The target was a VWFC domain-containing protein from Steinernema, possibly just one domain of it: MNVLIPLFFAVLVSAQAERSYLPGSWSAWTNVCTDVCGLCGTTVRIRRCLAGTCVGDVREDTKERCGPELCPFPRRTCCGSAKPGREGKHIVCVEPANA

The starting binder was an antibody Fv: VH: EVQLQESGPSLVKPSQTLSLTCSVTGDSITRGKWSWIRKFPGNKLEYMGYISPDGDTYYHPSLKSRISITRDTSKNQHYLQLSSVTTEDTATYYCANLDKDYWGEGTLVTVSA VL: DIVLTQSPATLSVTPGDSVSLSCRASQSVDLLLHWYQQKSHESPRLLIKYVFILESGIPSRFSGSGSGTDFTLSINSVETEDFGMYFCQQGHGTTLTFGGGTKLEIK

H: and L: mark the binder's heavy and light chains, each numbered sequentially, and target residues have no prefix. All structures and outcomes were computed, so every statement about binding is a prediction, not a measurement.

The site combined strands and loops. On the strands, L:L31 and L:L32 rested on V32, L:Y50 on V32 and V44, L:F52 on I46 and R48, and L:I53 on I46, V58 and R59, while L:E55 formed a salt bridge with R59. Among the loops, L:H92 touched V36, H:Y58 lay against P74 and R75, and H:D54 and H:D56 both paired with R76. H:K33 bridged to D35, close to the like-charged R75. Each round was compared with the reference, the best design up to that point.

Round 1, H:S52Y + L:H92F, seemed in the model to hurt binding badly. H:S52 had made no lasting contact, and L:H92 had touched V36. The variant could not be placed reliably, so its contacts were unknown. A tyrosine may have been too bulky for the serine's place in CDR-H2.

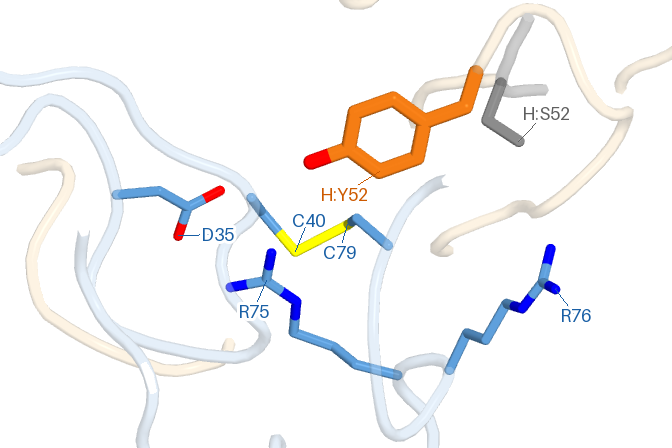
H:S52Y near target D35, R75 and R76, with the old side chain gray, the new one orange and target residues blue. Throughout, dashed lines are the polar contacts of just the one model drawn; the text counts only contacts that most of the models share.

In round 2, the L:L31V + L:L32Y variant was modelled as a weaker binder. Both leucines had covered V32, and no dependable pose emerged without them. Shortening one and enlarging the other may have spoiled the fit around that valine.

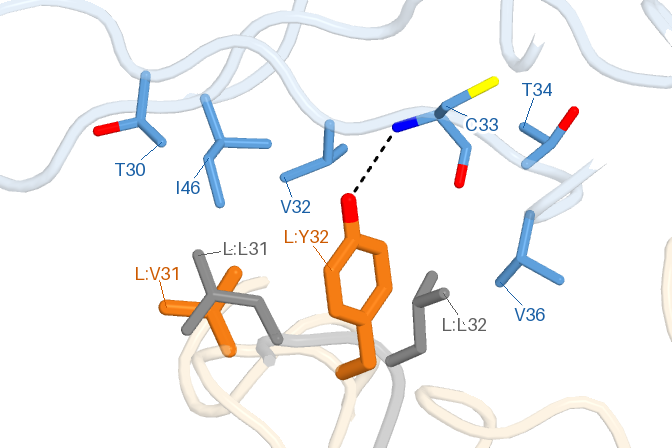
L:L31V + L:L32Y beside target T30, V32 and T34.

In round 3, H:K33R + L:L31W was predicted to weaken binding greatly. The original residues had paired with D35 and touched V32, respectively, and the variant's placement was uncertain. Arginine kept the charge but might have crowded R75, and tryptophan added considerable bulk.

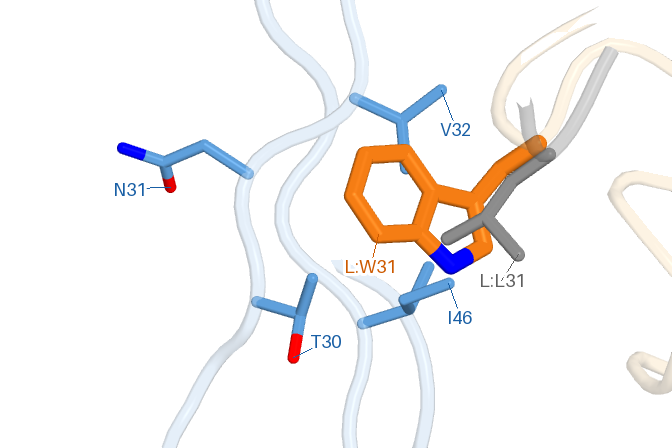
L:L31W overlaid on the earlier pose, near target T30, N31 and V32.

Relative to the reference, L:Y50I + L:E55Y in round 4 made a far poorer predicted binder. It removed both the ring over V32 and V44 and the charge that met R59. No trustworthy complex resulted, and either loss could have been responsible.

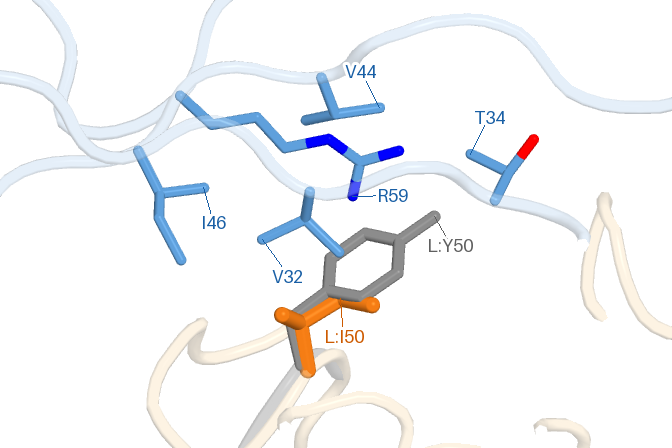
L:Y50I overlaid on the earlier pose, near target V32, V44 and R59.

What H:D54E + L:Y50W produced in round 5 was tighter predicted binding. L:W50 kept V32 and V44 and also reached I46 and R59, while L:I53 lost R59. H:E54 gave up the aspartate's salt bridge to R76 and settled against G80. The broader ring plausibly covered the hydrophobic strands better, although neither mutation was tested alone. Both entered the reference.

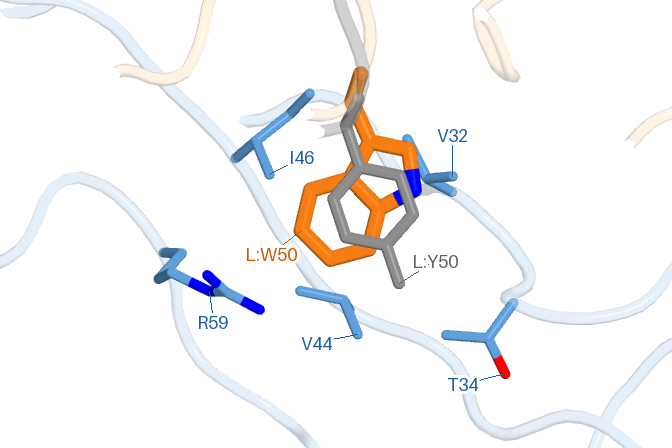
L:Y50W among target V32, V44, I46 and R59.

Per the model, L:F52Y + L:I53V in round 6 probably enhanced recognition of the target. L:Y52 retained I46 and R48 and added R47, whereas the shorter L:V53 held I46 but let go of V58. A ring with a polar tip may suit this border between a hydrophobic residue and arginines. The pair was carried forward.

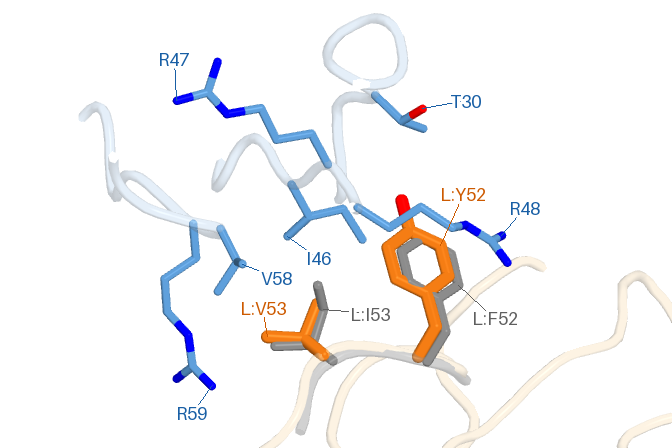
L:F52Y + L:I53V beside target I46, R47, R48 and V58.

Round 7, L:W50Y + L:T94D, appeared to damage predicted binding severely, leaving no credible pose. It withdrew the tryptophan spanning V32, V44, I46 and R59, and put a charge where threonine had grazed P72 through R75. Since the starting design had accommodated L:Y50, the aspartate was a reasonable suspect.

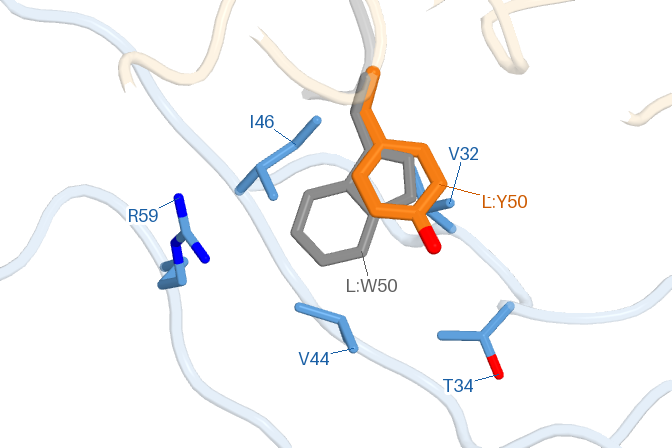
L:W50Y overlaid on the earlier pose, near target V32, V44, I46 and R59.

Modelled with the target, the L:L31E + L:E55W variant of round 8 was seemingly a weaker binder. L:E31 still touched V32, and L:W55 lay against R59 in place of the salt bridge. Both contacts survived, but the chemistry probably matched less well, with a charge beside valine and none to balance the arginine.

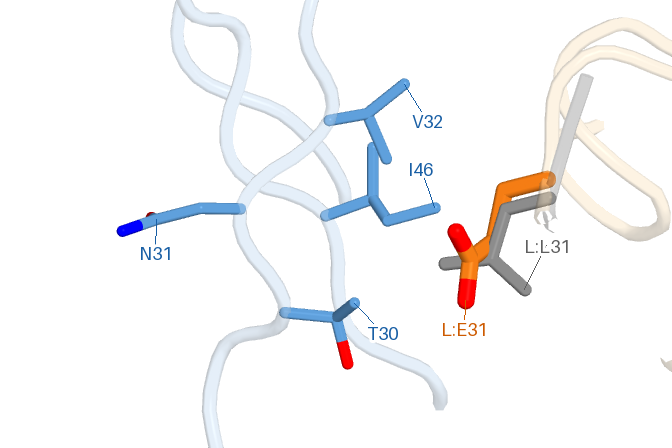
L:L31E beside target T30, N31 and V32.

In round 9, H:Y58I + L:H92Y was predicted to strengthen binding. H:I58 touched P74 and R75 as the tyrosine had, and L:Y92 took over V36. The new contacts arose elsewhere, with H:E54 against R76 and L:T94 against R75, suggesting that the target's loop sat more snugly. This variant became the reference.

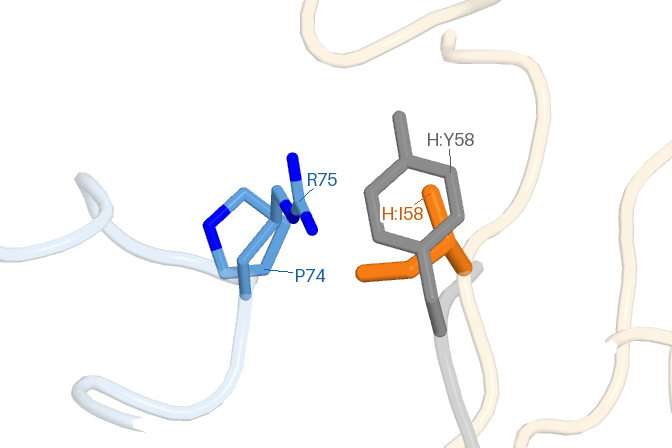
H:Y58I against target P74 and R75.

Against that reference, H:Y50F + L:L31K in round 10 gave a much poorer predicted binder, with no reliable placement. H:Y50 had only brushed R75, and L:L31 had covered V32. Lysine beside a hydrophobic residue was a plausible cost, though the lost tyrosine hydroxyl could also have mattered.

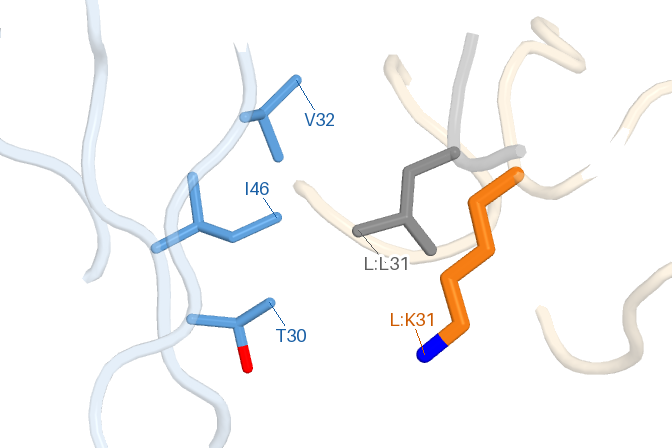
L:L31K overlaid on the earlier pose, near target T30, V32 and I46.

In round 11, H:D56S + L:L54F produced weaker predicted binding. Serine lost both the packing and the salt bridge with R76. L:F54 made a backbone hydrogen bond to R59, which the leucine had merely skimmed, but H:E54 slipped off R76 and L:L31 off V32. The new bond apparently did not repay these losses.

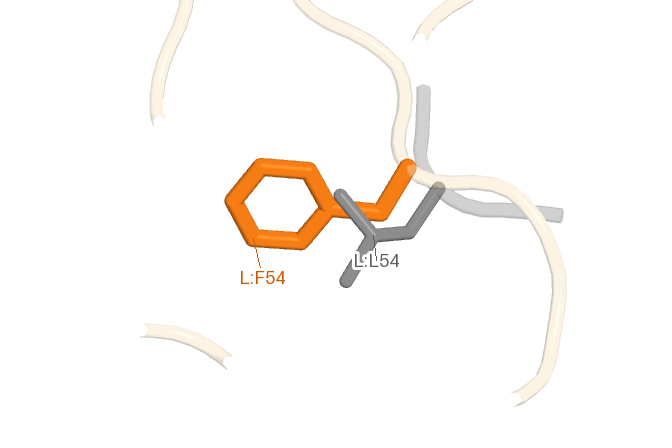
L:L54F, with no target residue close enough to be drawn.

According to the model, L:L31Y + L:E55D in round 12 probably left recognition about the same. L:Y31 kept V32 and added T30, and L:L32 gained T34, but the shorter L:D55 no longer held R59. Extra packing may have offset the missing salt bridge. The reference was unchanged.

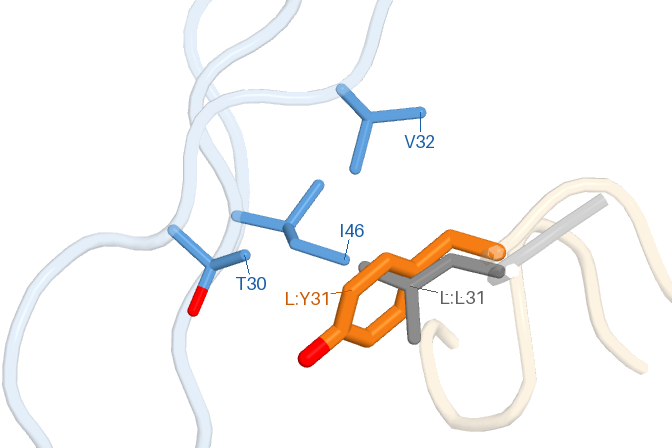
L:L31Y beside target T30, V32 and I46.

Round 13, H:E54Y + H:D56I, looked very harmful to predicted binding. Both acids had lain against R76, with H:D56 forming the salt bridge and H:E54 also hydrogen bonding to the G80 backbone. The variant had no convincing pose, perhaps because the arginine had lost both neighbouring negative charges.

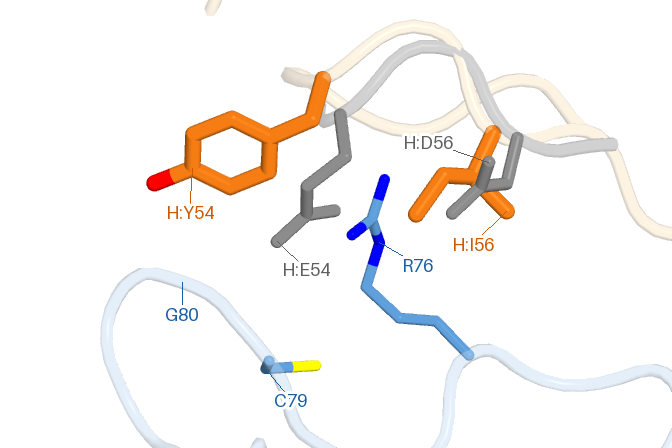
H:E54Y + H:D56I overlaid on the earlier pose, near target R76, C79 and G80.

In round 14, L:W50Y + L:T94D returned on the newer reference and was again modelled as a far weaker binder, without a dependable pose. Besides the tryptophan's broad coverage, it removed a threonine that now sat against P74 and R75. A nearby arginine was evidently no guarantee that an added acid would help.

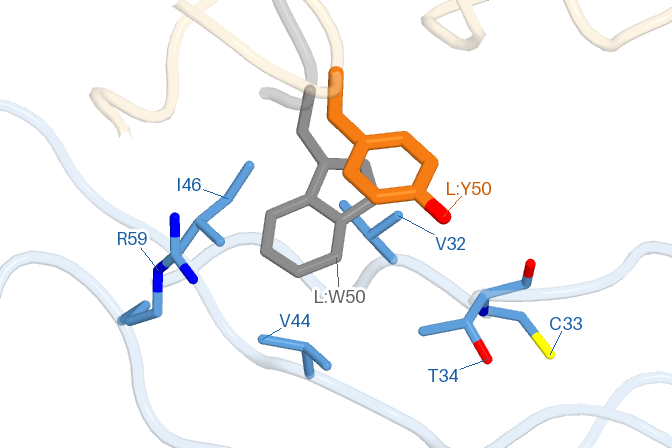
L:W50Y overlaid on the earlier pose, near target V32, T34, V44, I46 and R59.

In round 15, H:D56N + L:L31E was predicted to weaken binding sharply, and the complex could not be modelled with confidence. Asparagine resembles aspartate in shape but lacks the charge for a salt bridge with R76. Glutamate again replaced the leucine on V32, so both mutations may have contributed.

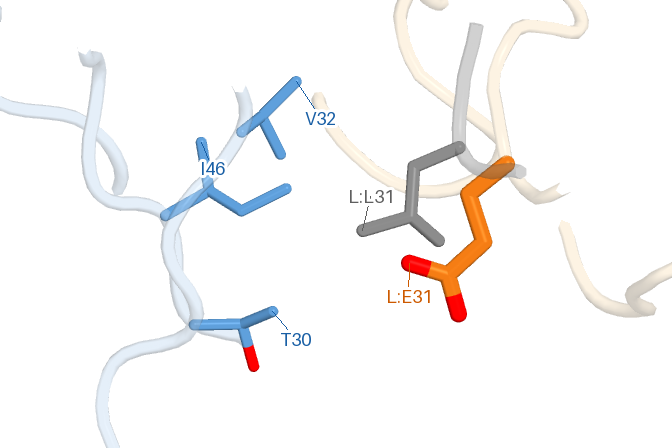
L:L31E overlaid on the earlier pose, near target T30, V32 and I46.

Compared with the reference, H:D56G + L:Y52F in round 16 made a far poorer predicted binder. Glycine lost R76 and only grazed P74, while L:Y92 left V36 and L:T94 left R75. L:F52 kept the tyrosine's contacts with I46, R47 and R48, which pointed to the missing aspartate as the likelier cause.

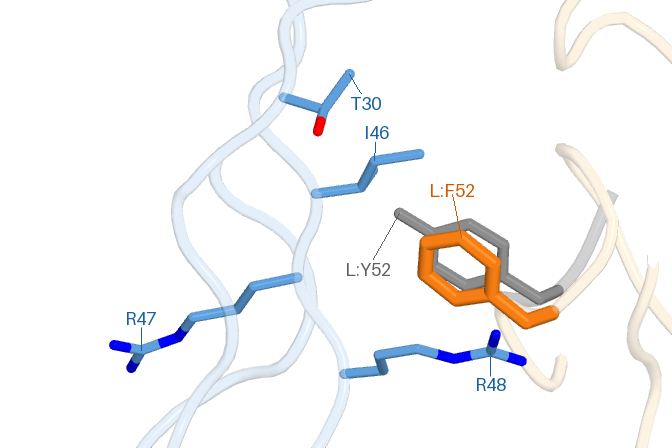
L:Y52F beside target I46, R47 and R48.

What H:I58Q + L:T94Y produced in round 17 was much weaker predicted binding. Both original residues had touched P74 and R75. Glutamine kept only R75, and tyrosine shifted to P72. Neither covered P74 any longer, and losing that nonpolar contact may explain the decline.

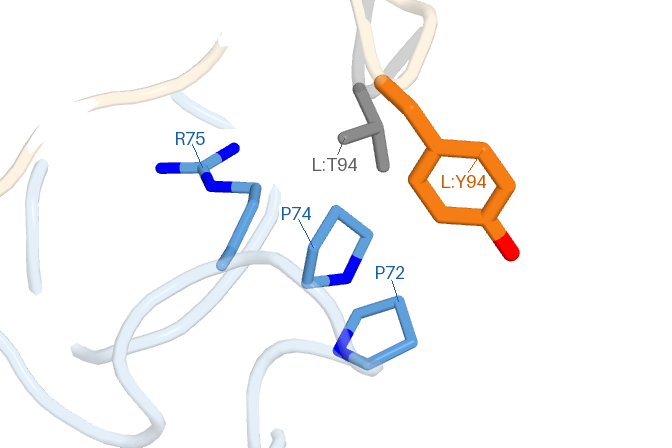
L:T94Y near target P72, P74 and R75.

Per the model, H:I58T + L:L31R in round 18 probably impaired recognition severely. The variant could not be positioned reliably. It made both the contact with P74 and R75 and the contact with V32 more polar, plausibly a poor match for proline and valine.

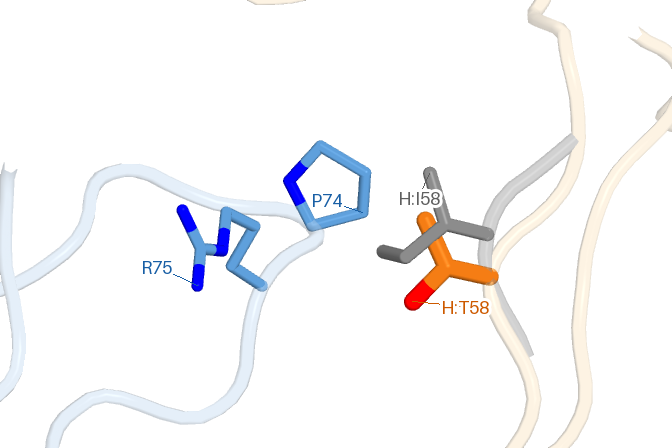
H:I58T overlaid on the earlier pose, near target P74 and R75.

The best design overall came from round 9 and carried H:D54E + H:Y58I + L:Y50W + L:F52Y + L:I53V + L:H92Y. It was predicted to bind far better than the start, with a confidently modelled interface.

Its sequence was: VH: EVQLQESGPSLVKPSQTLSLTCSVTGDSITRGKWSWIRKFPGNKLEYMGYISPEGDTIYHPSLKSRISITRDTSKNQHYLQLSSVTTEDTATYYCANLDKDYWGEGTLVTVSA VL: DIVLTQSPATLSVTPGDSVSLSCRASQSVDLLLHWYQQKSHESPRLLIKWVYVLESGIPSRFSGSGSGTDFTLSINSVETEDFGMYFCQQGYGTTLTFGGGTKLEIK

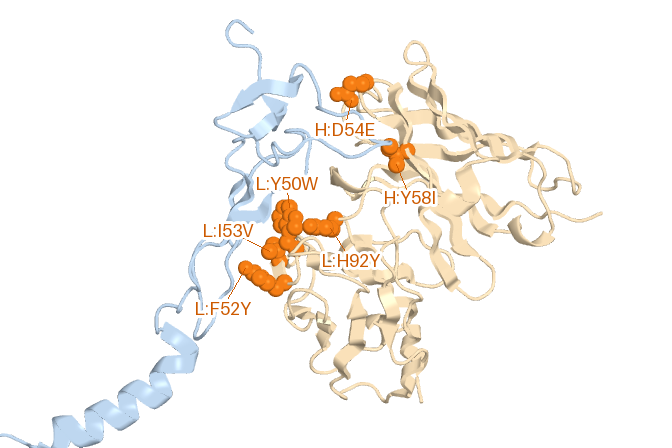
The whole final complex, with the target pale blue, the binder pale orange and side chains that differ from the start as orange spheres.

Because mutations always came in pairs, the preferences at single positions remained inferences. On the strands, the predictions favored broad hydrophobic coverage: tryptophan at L:50 across V32, V44, I46 and R59, tyrosine at L:52 beside I46, R47 and R48, and valine at L:53, which touched both I46 and V58 in the final model. L:31 suited leucine against V32, with tyrosine apparently tolerated. Glutamate at L:55 reached R59 where aspartate did not, although its loss seemed open to compensation.

Along the loops, the predictions favored aspartate at H:56 paired with R76, glutamate at H:54 beside R76 and the G80 backbone, and lysine at H:33 opposite D35. Isoleucine at H:58 and threonine at L:94 covered P74 and R75, and tyrosine at L:92 covered V36. They argued against removing the H:56 charge, placing either charge at L:31, putting glutamine or threonine at H:58, or replacing L:T94 with aspartate or tyrosine, since every variant that did so was predicted to bind less well.